# Reshaping a minibinder against ribosomal protein uL13

The target was the large ribosomal subunit protein uL13 of Methanococcus maripaludis, and the starting design was a minibinder of 74 residues.

Target: MVVVNAENAVVGRLASYVAKLALSGEEITVVNAEKAIMTGNKEYIFQKYVQLRTRKSISNPKKMGPKYPRRPDDIVRRVIRGMLPYKKPRGVEAFKKIKIEVGVPEGVSIDINLGSAPNTIKYVTVGELSQFLGAKF

Starting design: EEVLTRDEAFAVPSQYAALYILALDAGVIDDDDEDDPFHFDWENFEPGGEFTIRMPNIFDDDDEPEERRFRIRQ

In silico complex, binder last:
């Protein structure tokens, strides 16, 4: 099992790294999922969400509600799924080997840090996105 | 087809990922169907390789997902 620290890691880099390891047969635990970052202007992204919510033609009751990812661990898990051939048996098996945690569980030591301190780009953390969506964690 | 540095290539999925998560929550797209509007081909995600992102067209209703191809500079 490999423990990967998501703190200050760009989600795309984190997800591609974890997906490659899982496909090679490794079991992975990602910690500090809420501290991963997504590049982009936070205010633009949140304003876009408001615009999307107001479109009547896309409001479908069966597609709405808490079944979509709002917690940081669920958000990161969904991005990783997009990096895997999850429609094929190989991808399904790899996806099962990946666990995502908020914070660091007791007794877990970090093996790999993928984060770097961003000082020149705009970003939003996964935790900030999660809180915007109303999740408590 | 866009040509990117390694650092730019790692940032692209993050930008689309944030929009993808918000679109799911807003009900614009649905992951219950057989099509995944966000897909990333990992096998060539290295210097000299290429990758594809399929992204929903969140500006126009009923339009098909947009597919964009990128190449990672060696």
């Amino acid at each position: 099992m490999v423990v990967v620290n998501a703190e200050n890691a760009v989600v795309g880099r984190l997800a591609s790294y974890v997906a490659k390891l899982a496909l090679s047969g490794e079991e992975i635990t990602v910690v500090n999922a809420e501290k991963a970052i997504m590049t982009g202007n936070k205010e633009y992204i949140f304003q876009k969400y408001v615009q999307l919510r107001t479109r009547k033609s896309i409001s479908n009751p069966k597609k709405m509600g808490p079944k979509y990812p709002r917690r940081p661990d669920d958000i990161v898990r969904r991005v990783i799924r997009g990096m895997l051939p999850y429609k094929k048996p190989r991808g399904v098996e790899a996806f099962k080997k990946i666990k995502i945690e908020v914070g660091v569980p007791e007794g877990v030591s970090i093996d790999i840090n993928l984060g770097s301190a961003p000082n020149t780009i705009k970003y939003v953390t996964v935790g900030e996105l999660s809180q915007f969506l109303g999740a408590k964690f | 087809e866009e040509v990117l540095t390694r650092d730019e290539a790692f940032a692209v999925p993050s930008q689309y990922a944030a929009l993808y998560i918000l679109a799911l929550d807003a009900g614009v797209i649905d992951d219950d169907d057989e099509d995944d509007p966000f897909h990333f081909d990992w096998e060539n995600f290295e210097p000299g390789g290429e990758f594809t992102i399929r992204m929903p067209n969140i500006f126009d209703d009923d339009d098909e997902p947009e597919e964009r191809r990128f190449r990672i500079r060696q």

The binder's first helix lay across the target, with Ala17, Ile21 and Leu22 against a largely hydrophobic surface that included target Val79, Ile75 and Leu129. Binder Phe40 made a backbone hydrogen bond with target Gly82, binder Trp42 rested on target Lys20 and Leu23, and acidic loops reached toward the target's arginines and lysines.

All structures and outcomes here are model predictions, and none was checked by experiment. Each step made replacements in the current lead, initially the starting design, and was compared with it.

## Step 1

D25T with I29V performed about as well as the starting design in silico, and neither was kept. Binder Thr25 gave up the aspartate's hydrogen bond to target Tyr49 and salt bridge to Arg70, but added packing on Ile75, perhaps an even trade. Binder residue 29 hardly engaged the target in either form.

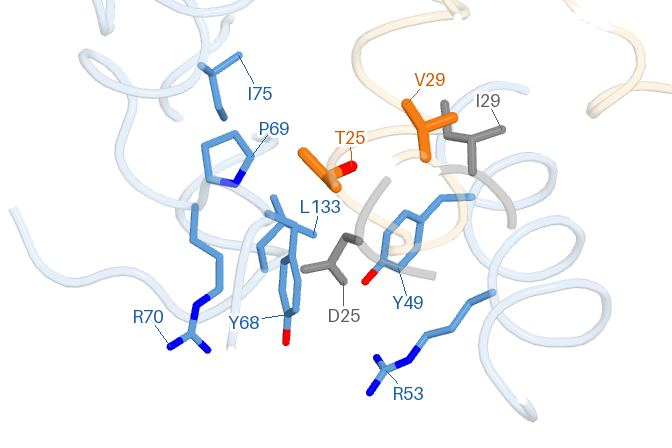
D25T and I29V near target Tyr49, Arg70 and Ile75, with old side chains gray, new ones orange and target residues blue. Only one of the repeated predictions is pictured each time, with dashes for its possible hydrogen bonds; the text goes by what most predictions agree on, which may be fewer bonds.

## Step 2

S14A with E46D underperformed in silico. Binder Ser14 had hydrogen-bonded to the backbone of target Gly12, which an alanine side chain cannot do, while binder Glu46 had no lasting contact. The lost bond may have mattered, but the variant could not be placed reliably.

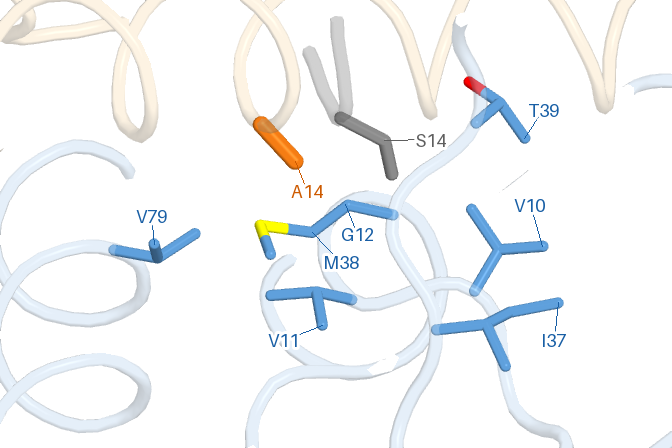
S14A beside target Val10, Val11 and Gly12.

## Step 3

F10Y, A26M and V28L together were expected to give a weaker binder. Binder Phe10 had only grazed the target, whereas Ala26 and Val28 both lay against target Leu52. Enlarging both may have crowded that spot, though the resulting pose was uncertain.

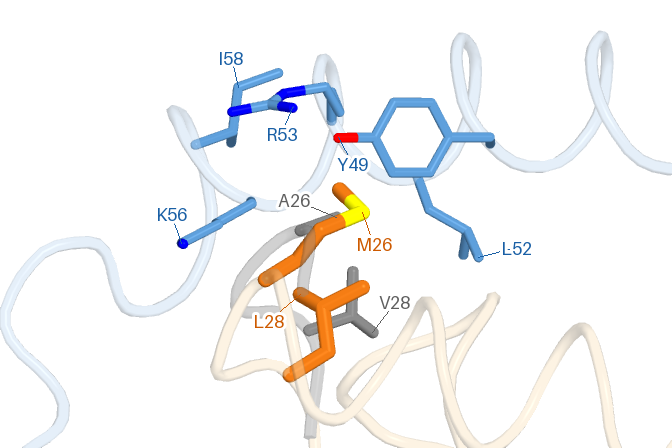
A26M and V28L near target Tyr49, Leu52 and Arg53.

## Step 4

S14D with A18Q outperformed the starting design in silico and became the current lead. Binder Gln18 kept the alanine's packing on target Met38 and added a hydrogen bond to the backbone of Thr39, a natural use for a long amide. Binder Asp14 traded the bond to target Gly12 for packing on Val10. The pose also shifted, so the gain could not be assigned to either replacement.

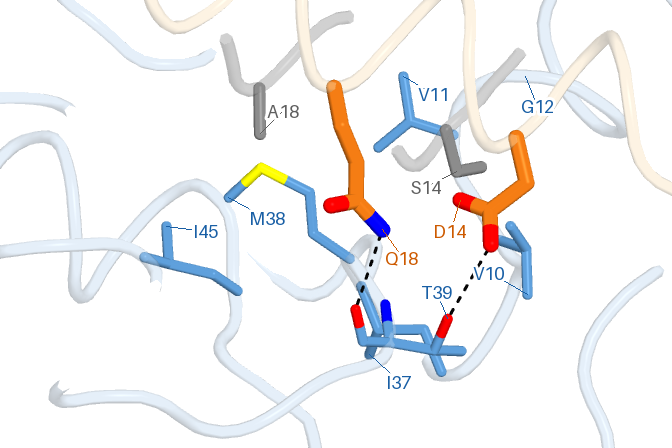
S14D and A18Q with target Val10, Gly12, Met38 and Thr39.

## Step 5

The pair L24V and I29V underperformed badly in silico and left the pose unresolved. Binder Leu24 had rested on target Arg70 and Arg78, which a shorter valine might not reach. Since I29V had been tolerated in step 1, L24V was the likelier cause.

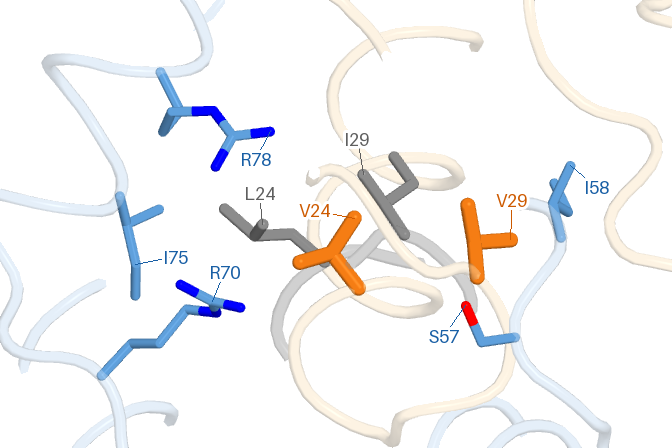
L24V and I29V overlaid on the earlier pose, near target Arg70 and Arg78.

## Step 6

A weaker binder was predicted for Q18E with F59M. Glutamate at binder position 18 lacks the amide hydrogen donor that may have served the bond to target Thr39. Binder Met59 also removed a ring from against target Gln51 and Leu52. Without a dependable pose, either could have been responsible.

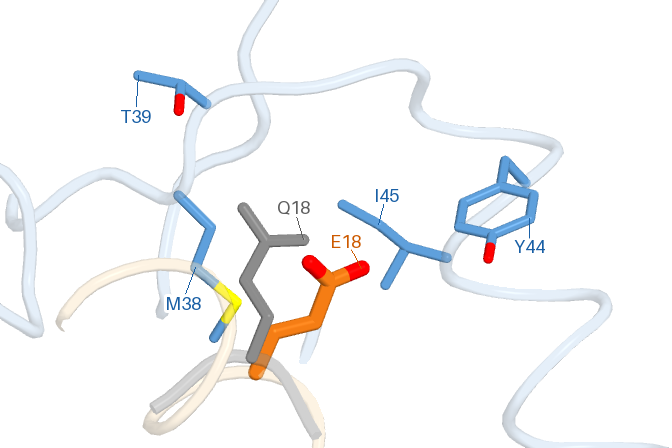
Q18E beside target Met38 and Thr39.

## Step 7

A23L, D36L and D60N were expected to make a much weaker binder. Binder Asp36 had formed salt bridges with target Arg78 and Arg81, and leucine could replace neither. That was a plausible cost, although binder Ala23, near target Leu52, and Asp60, bonded through backbone to target Arg55, changed too.

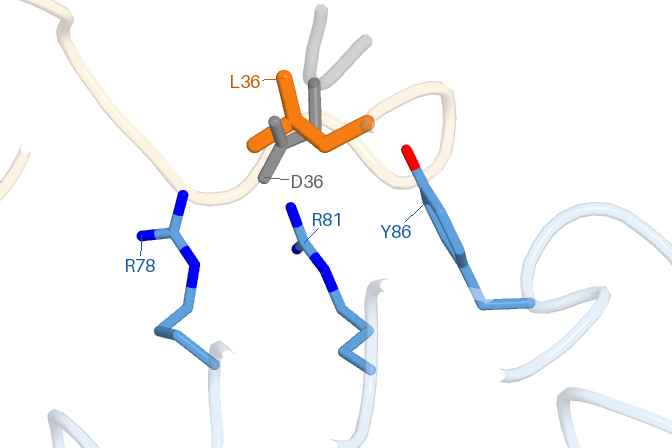
D36L overlaid on the earlier pose, with target Arg78, Arg81 and Tyr86.

## Step 8

With L22W and L24K, the design underperformed by a wide margin in silico. Binder Leu22 had lain against target Tyr49, where tryptophan may have been too large. Binder Lys24 put a positive charge where leucine had touched target Arg70 and Arg78, inviting repulsion. No reliable pose tested either idea.

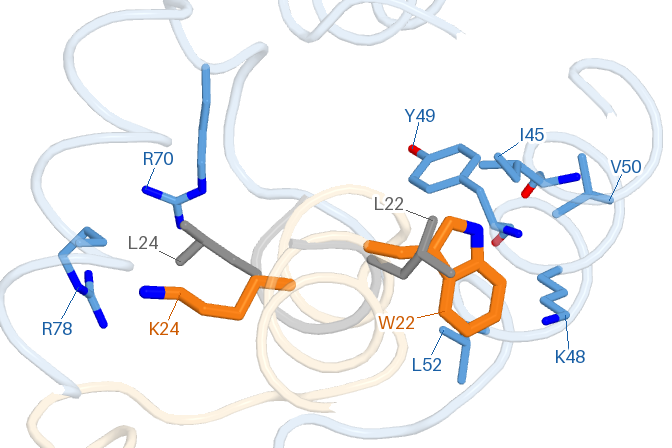
L22W and L24K overlaid on the earlier pose, near target Tyr49, Arg70 and Arg78.

## Step 9

Combining A17D, F59A and D61E gave a far weaker predicted binder. Binder Ala17 had sat on target Val11, probably a poor setting for a carboxylate. Binder residue 59 lost the ring that met target Gln51 and Leu52, while residue 61 kept the charge that had paired with target Arg55.

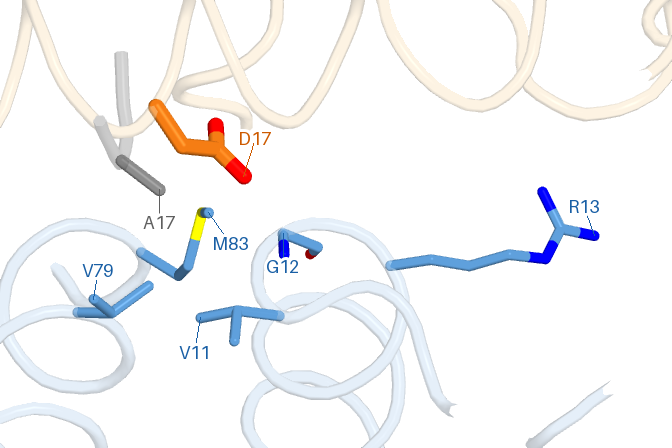
A17D among target Val11, Gly12 and Val79.

## Step 10

Q18N, D33E and F40L strongly underperformed in silico, despite looking conservative. Binder Asn18 may have been too short to reach target Thr39. Binder Asp33 had hydrogen-bonded to target Ser59 and binder Phe40 had covered target Met83, so three contacts were disturbed at once.

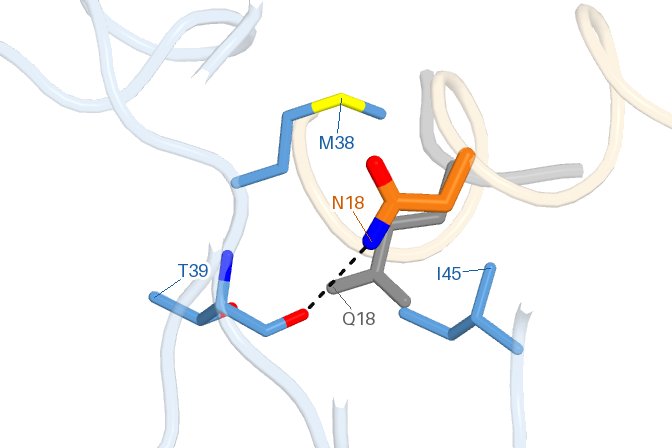
Q18N near target Met38, Thr39 and Ile45.

## Step 11

The set F10L, A26I and I58V was expected to bind more weakly than the current lead. Binder Phe10 had made little contact, but Ala26 and Ile58 both touched target Leu52. A branched side chain at 26 or a shorter one at 58 may have spoiled that fit.

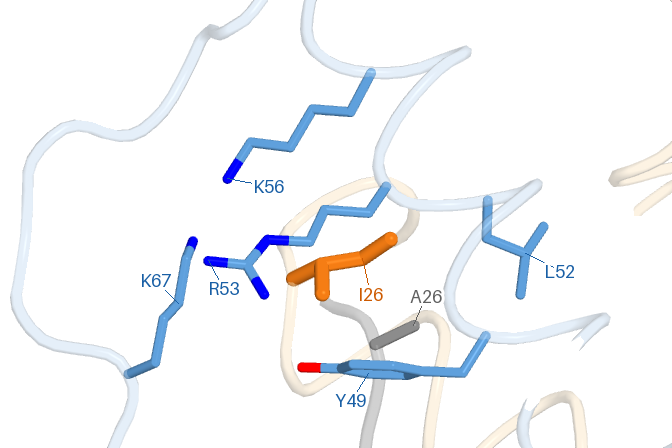
A26I against target Tyr49, Leu52 and Arg53.

## Step 12

A26E with I29V matched the current lead in silico and was not carried forward. In a shifted pose, binder Glu26 lost the packing on target Leu52, stayed against Arg53 and hydrogen-bonded to Tyr49. Position 26 could evidently hold something larger than alanine, at least a flexible, acidic side chain.

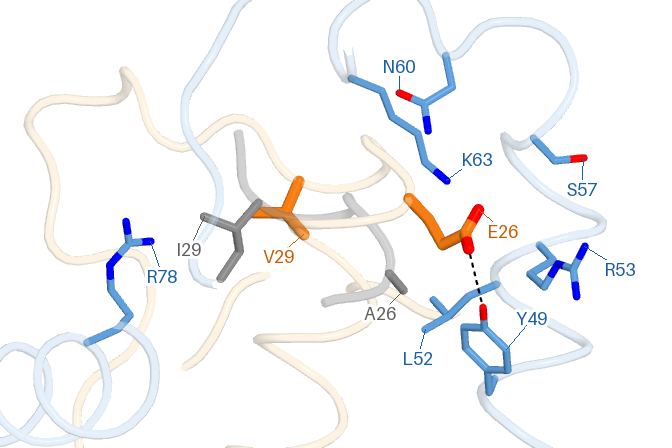
A26E and I29V with target Tyr49, Leu52 and Arg53.

## Step 13

D31H with I58V underperformed in silico. Binder Asp31 had hydrogen-bonded to target Tyr68 and formed salt bridges with Arg70 and Arg78. Histidine offers no negative charge to those arginines, a likely drawback, though trimming binder Ile58 could also have contributed.

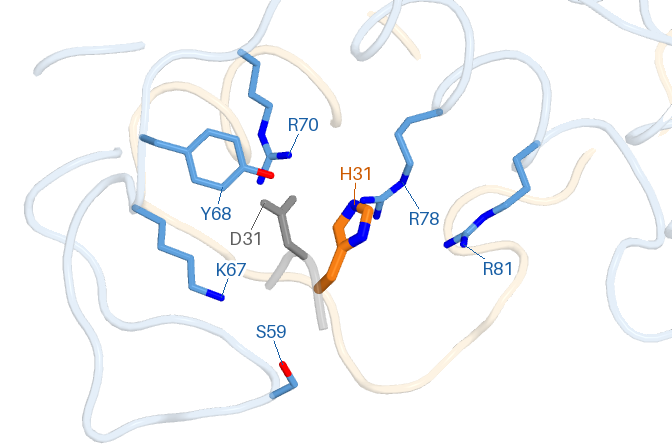
D31H overlaid on the earlier pose, among target Tyr68, Arg70 and Arg78.

## Step 14

F10Y, D31L and N57A yielded a weaker predicted binder. Binder Phe10 had been marginal, and Asn57 had bonded to target Arg55 through backbone. Both variants lacking binder Asp31 had now fallen short, suggesting that its charge mattered, although neither isolated it.

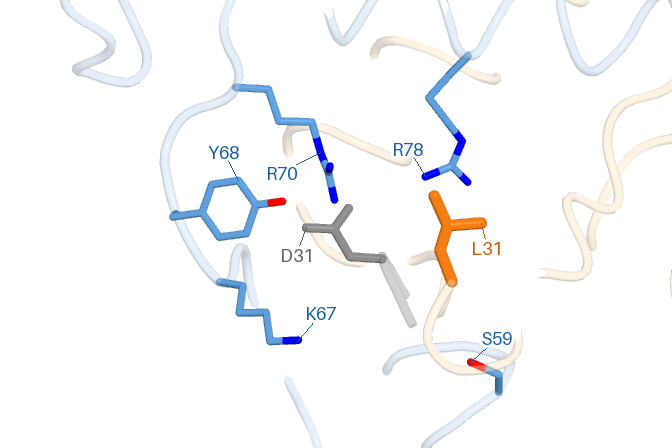
D31L overlaid on the earlier pose, near target Lys67, Arg70 and Arg78.

## Step 15

I21V with D36N was expected to be a far weaker binder. Binder Ile21 had nestled among target Val11, Met38, Ile75 and Val79, so losing a carbon may have left a gap. Binder Asn36 preserved the aspartate's shape but lost the charge that had paired with target Arg78 and Arg81.

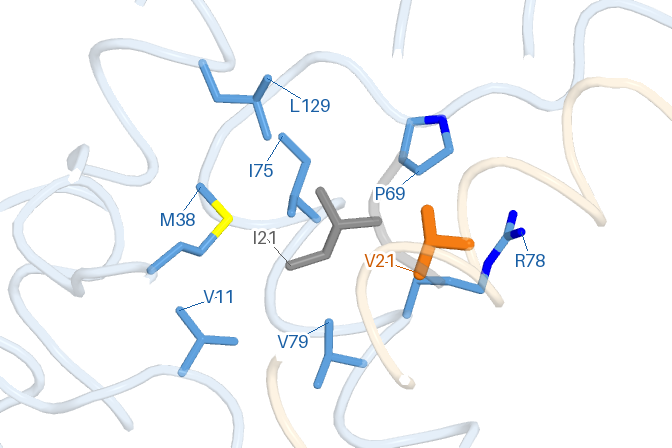
I21V surrounded by target Val11, Met38, Ile75 and Val79.

## Step 16

The design carrying A26W and V28D underperformed severely in silico and had no trustworthy pose. Binder Trp26 brought a large, rigid ring to the site by target Tyr49, Leu52 and Arg53. Binder Asp28 put a charge where valine had met target Leu52 and Ile58. Both were plausibly poor fits.

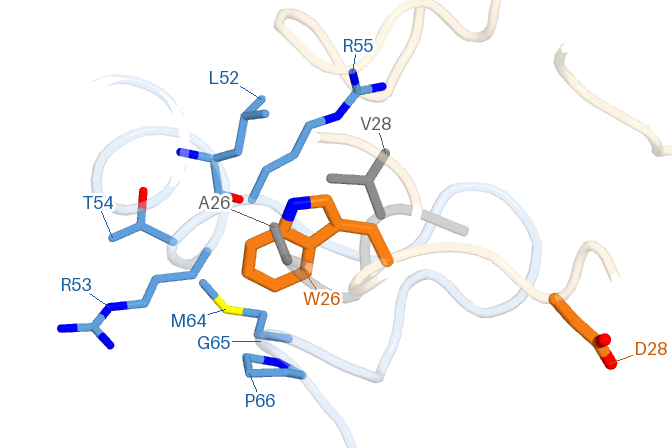
A26W and V28D overlaid on the earlier pose, near target Leu52, Arg53 and Arg55.

## Step 17

D25T, A26E and D32E together outperformed the current lead in silico and were all kept. The pose shifted, and binder Glu26 formed a salt bridge with target Arg53 while packing on Tyr49 and Leu52. Binder Thr25 left target Tyr49, stayed on Leu133 and gained a backbone hydrogen bond with Arg70. Binder Glu32 lost the aspartate's salt bridge to target Lys67.

D25T and A26E had each been neutral alongside I29V. They may have worked together, moving the acid to a better position, but a role for D32E could not be excluded.

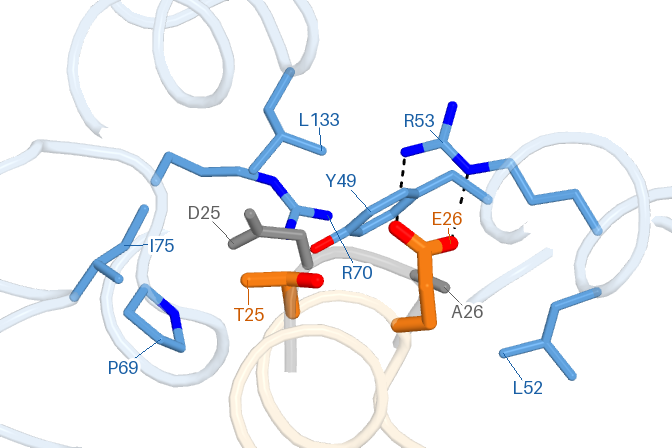
A26E and D25T with target Tyr49, Arg53, Arg70 and Leu133.

## Step 18

Y16N with Y20F was predicted to weaken binding greatly. Binder Tyr16 had lain on target Met83, and asparagine offers much less surface. Binder Tyr20 had rested on target Val79 and Gly82 and lost only its hydroxyl. Losing the ring at 16 was the simpler explanation, but it remained unproven.

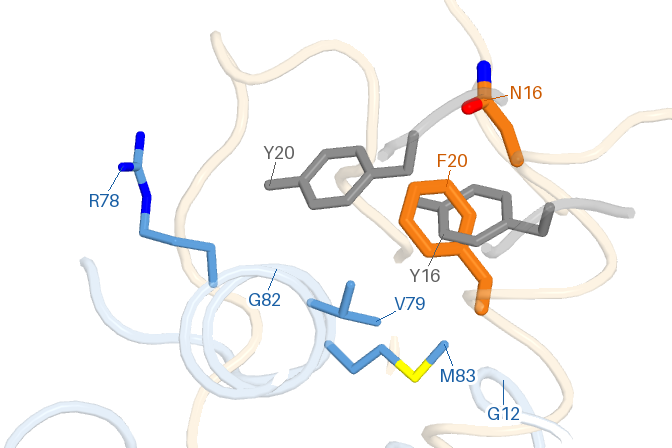
Y20F and Y16N overlaid on the earlier pose, near target Val79, Gly82 and Met83.

## Step 19

F10Y with P13L was expected to be a stronger binder and became the current lead. Binder Tyr10 packed on target Arg13, which phenylalanine had only brushed. Binder Leu13 kept proline's contacts with target Gly12 and Arg13, and may have suited the helix better. Binder Asp14 left target Thr39 for a salt bridge with Arg13. F10Y had appeared in two underperforming combinations, and its own contribution was never isolated.

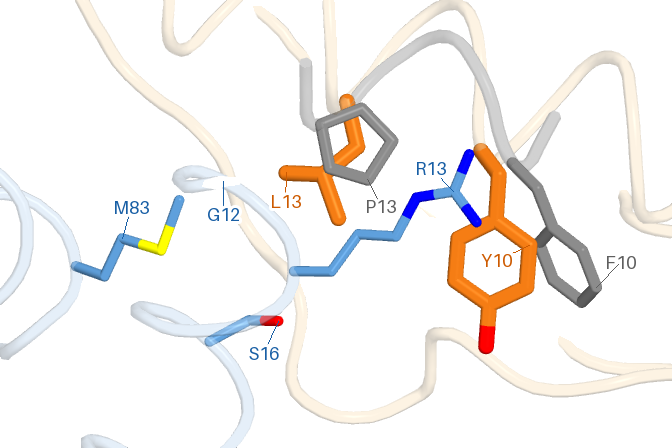
P13L and F10Y beside target Gly12 and Arg13.

## What this target wants

The best design combined S14D, A18Q, D25T, A26E, D32E, F10Y and P13L. It far outperformed the start in silico, with a confidently predicted interface.

Final design: EEVLTRDEAYAVLDQYAQLYILALTEGVIDDEDEDDPFHFDWENFEPGGEFTIRMPNIFDDDDEPEERRFRIRQ

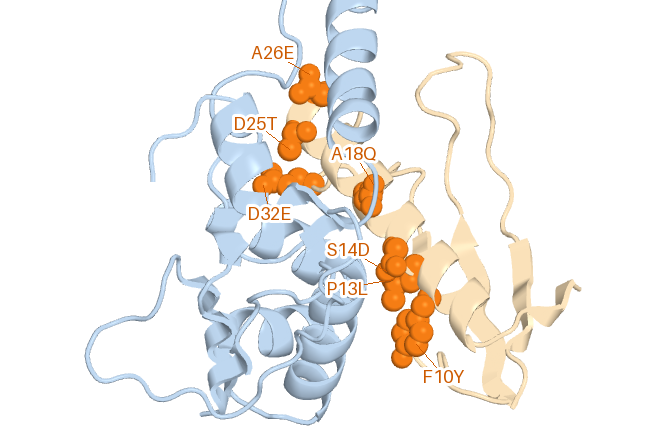
The final complex, with the target pale blue, the binder pale orange and side chains that differ from the start as orange spheres.

The predictions favored a helix with a closely fitted nonpolar face: binder Ile21 on target Val11, Ile75 and Val79, binder Leu22 on target Tyr49, and binder Leu24 on target Arg78. Binder Tyr20, Trp42 and Phe59 added aromatic packing on target Val79, Met83 and Leu52, respectively, and binder Tyr10 and Leu13 covered target Arg13.

Around that face, they favored a long amide at binder position 18 for the backbone of target Thr39, a threonine at binder position 25, and acids facing the target's arginines. Binder Asp14 paired with target Arg13, binder Glu26 with target Arg53, and binder Asp31 with target Arg78 and Arg81.

They disfavored designs that shortened binder residues 16, 18, 21 or 24, charged 17, 24 or 28, neutralized 31 or 36, or put bulky hydrophobic side chains at 26. Every replacement was tried in company, so these preferences remain inferences.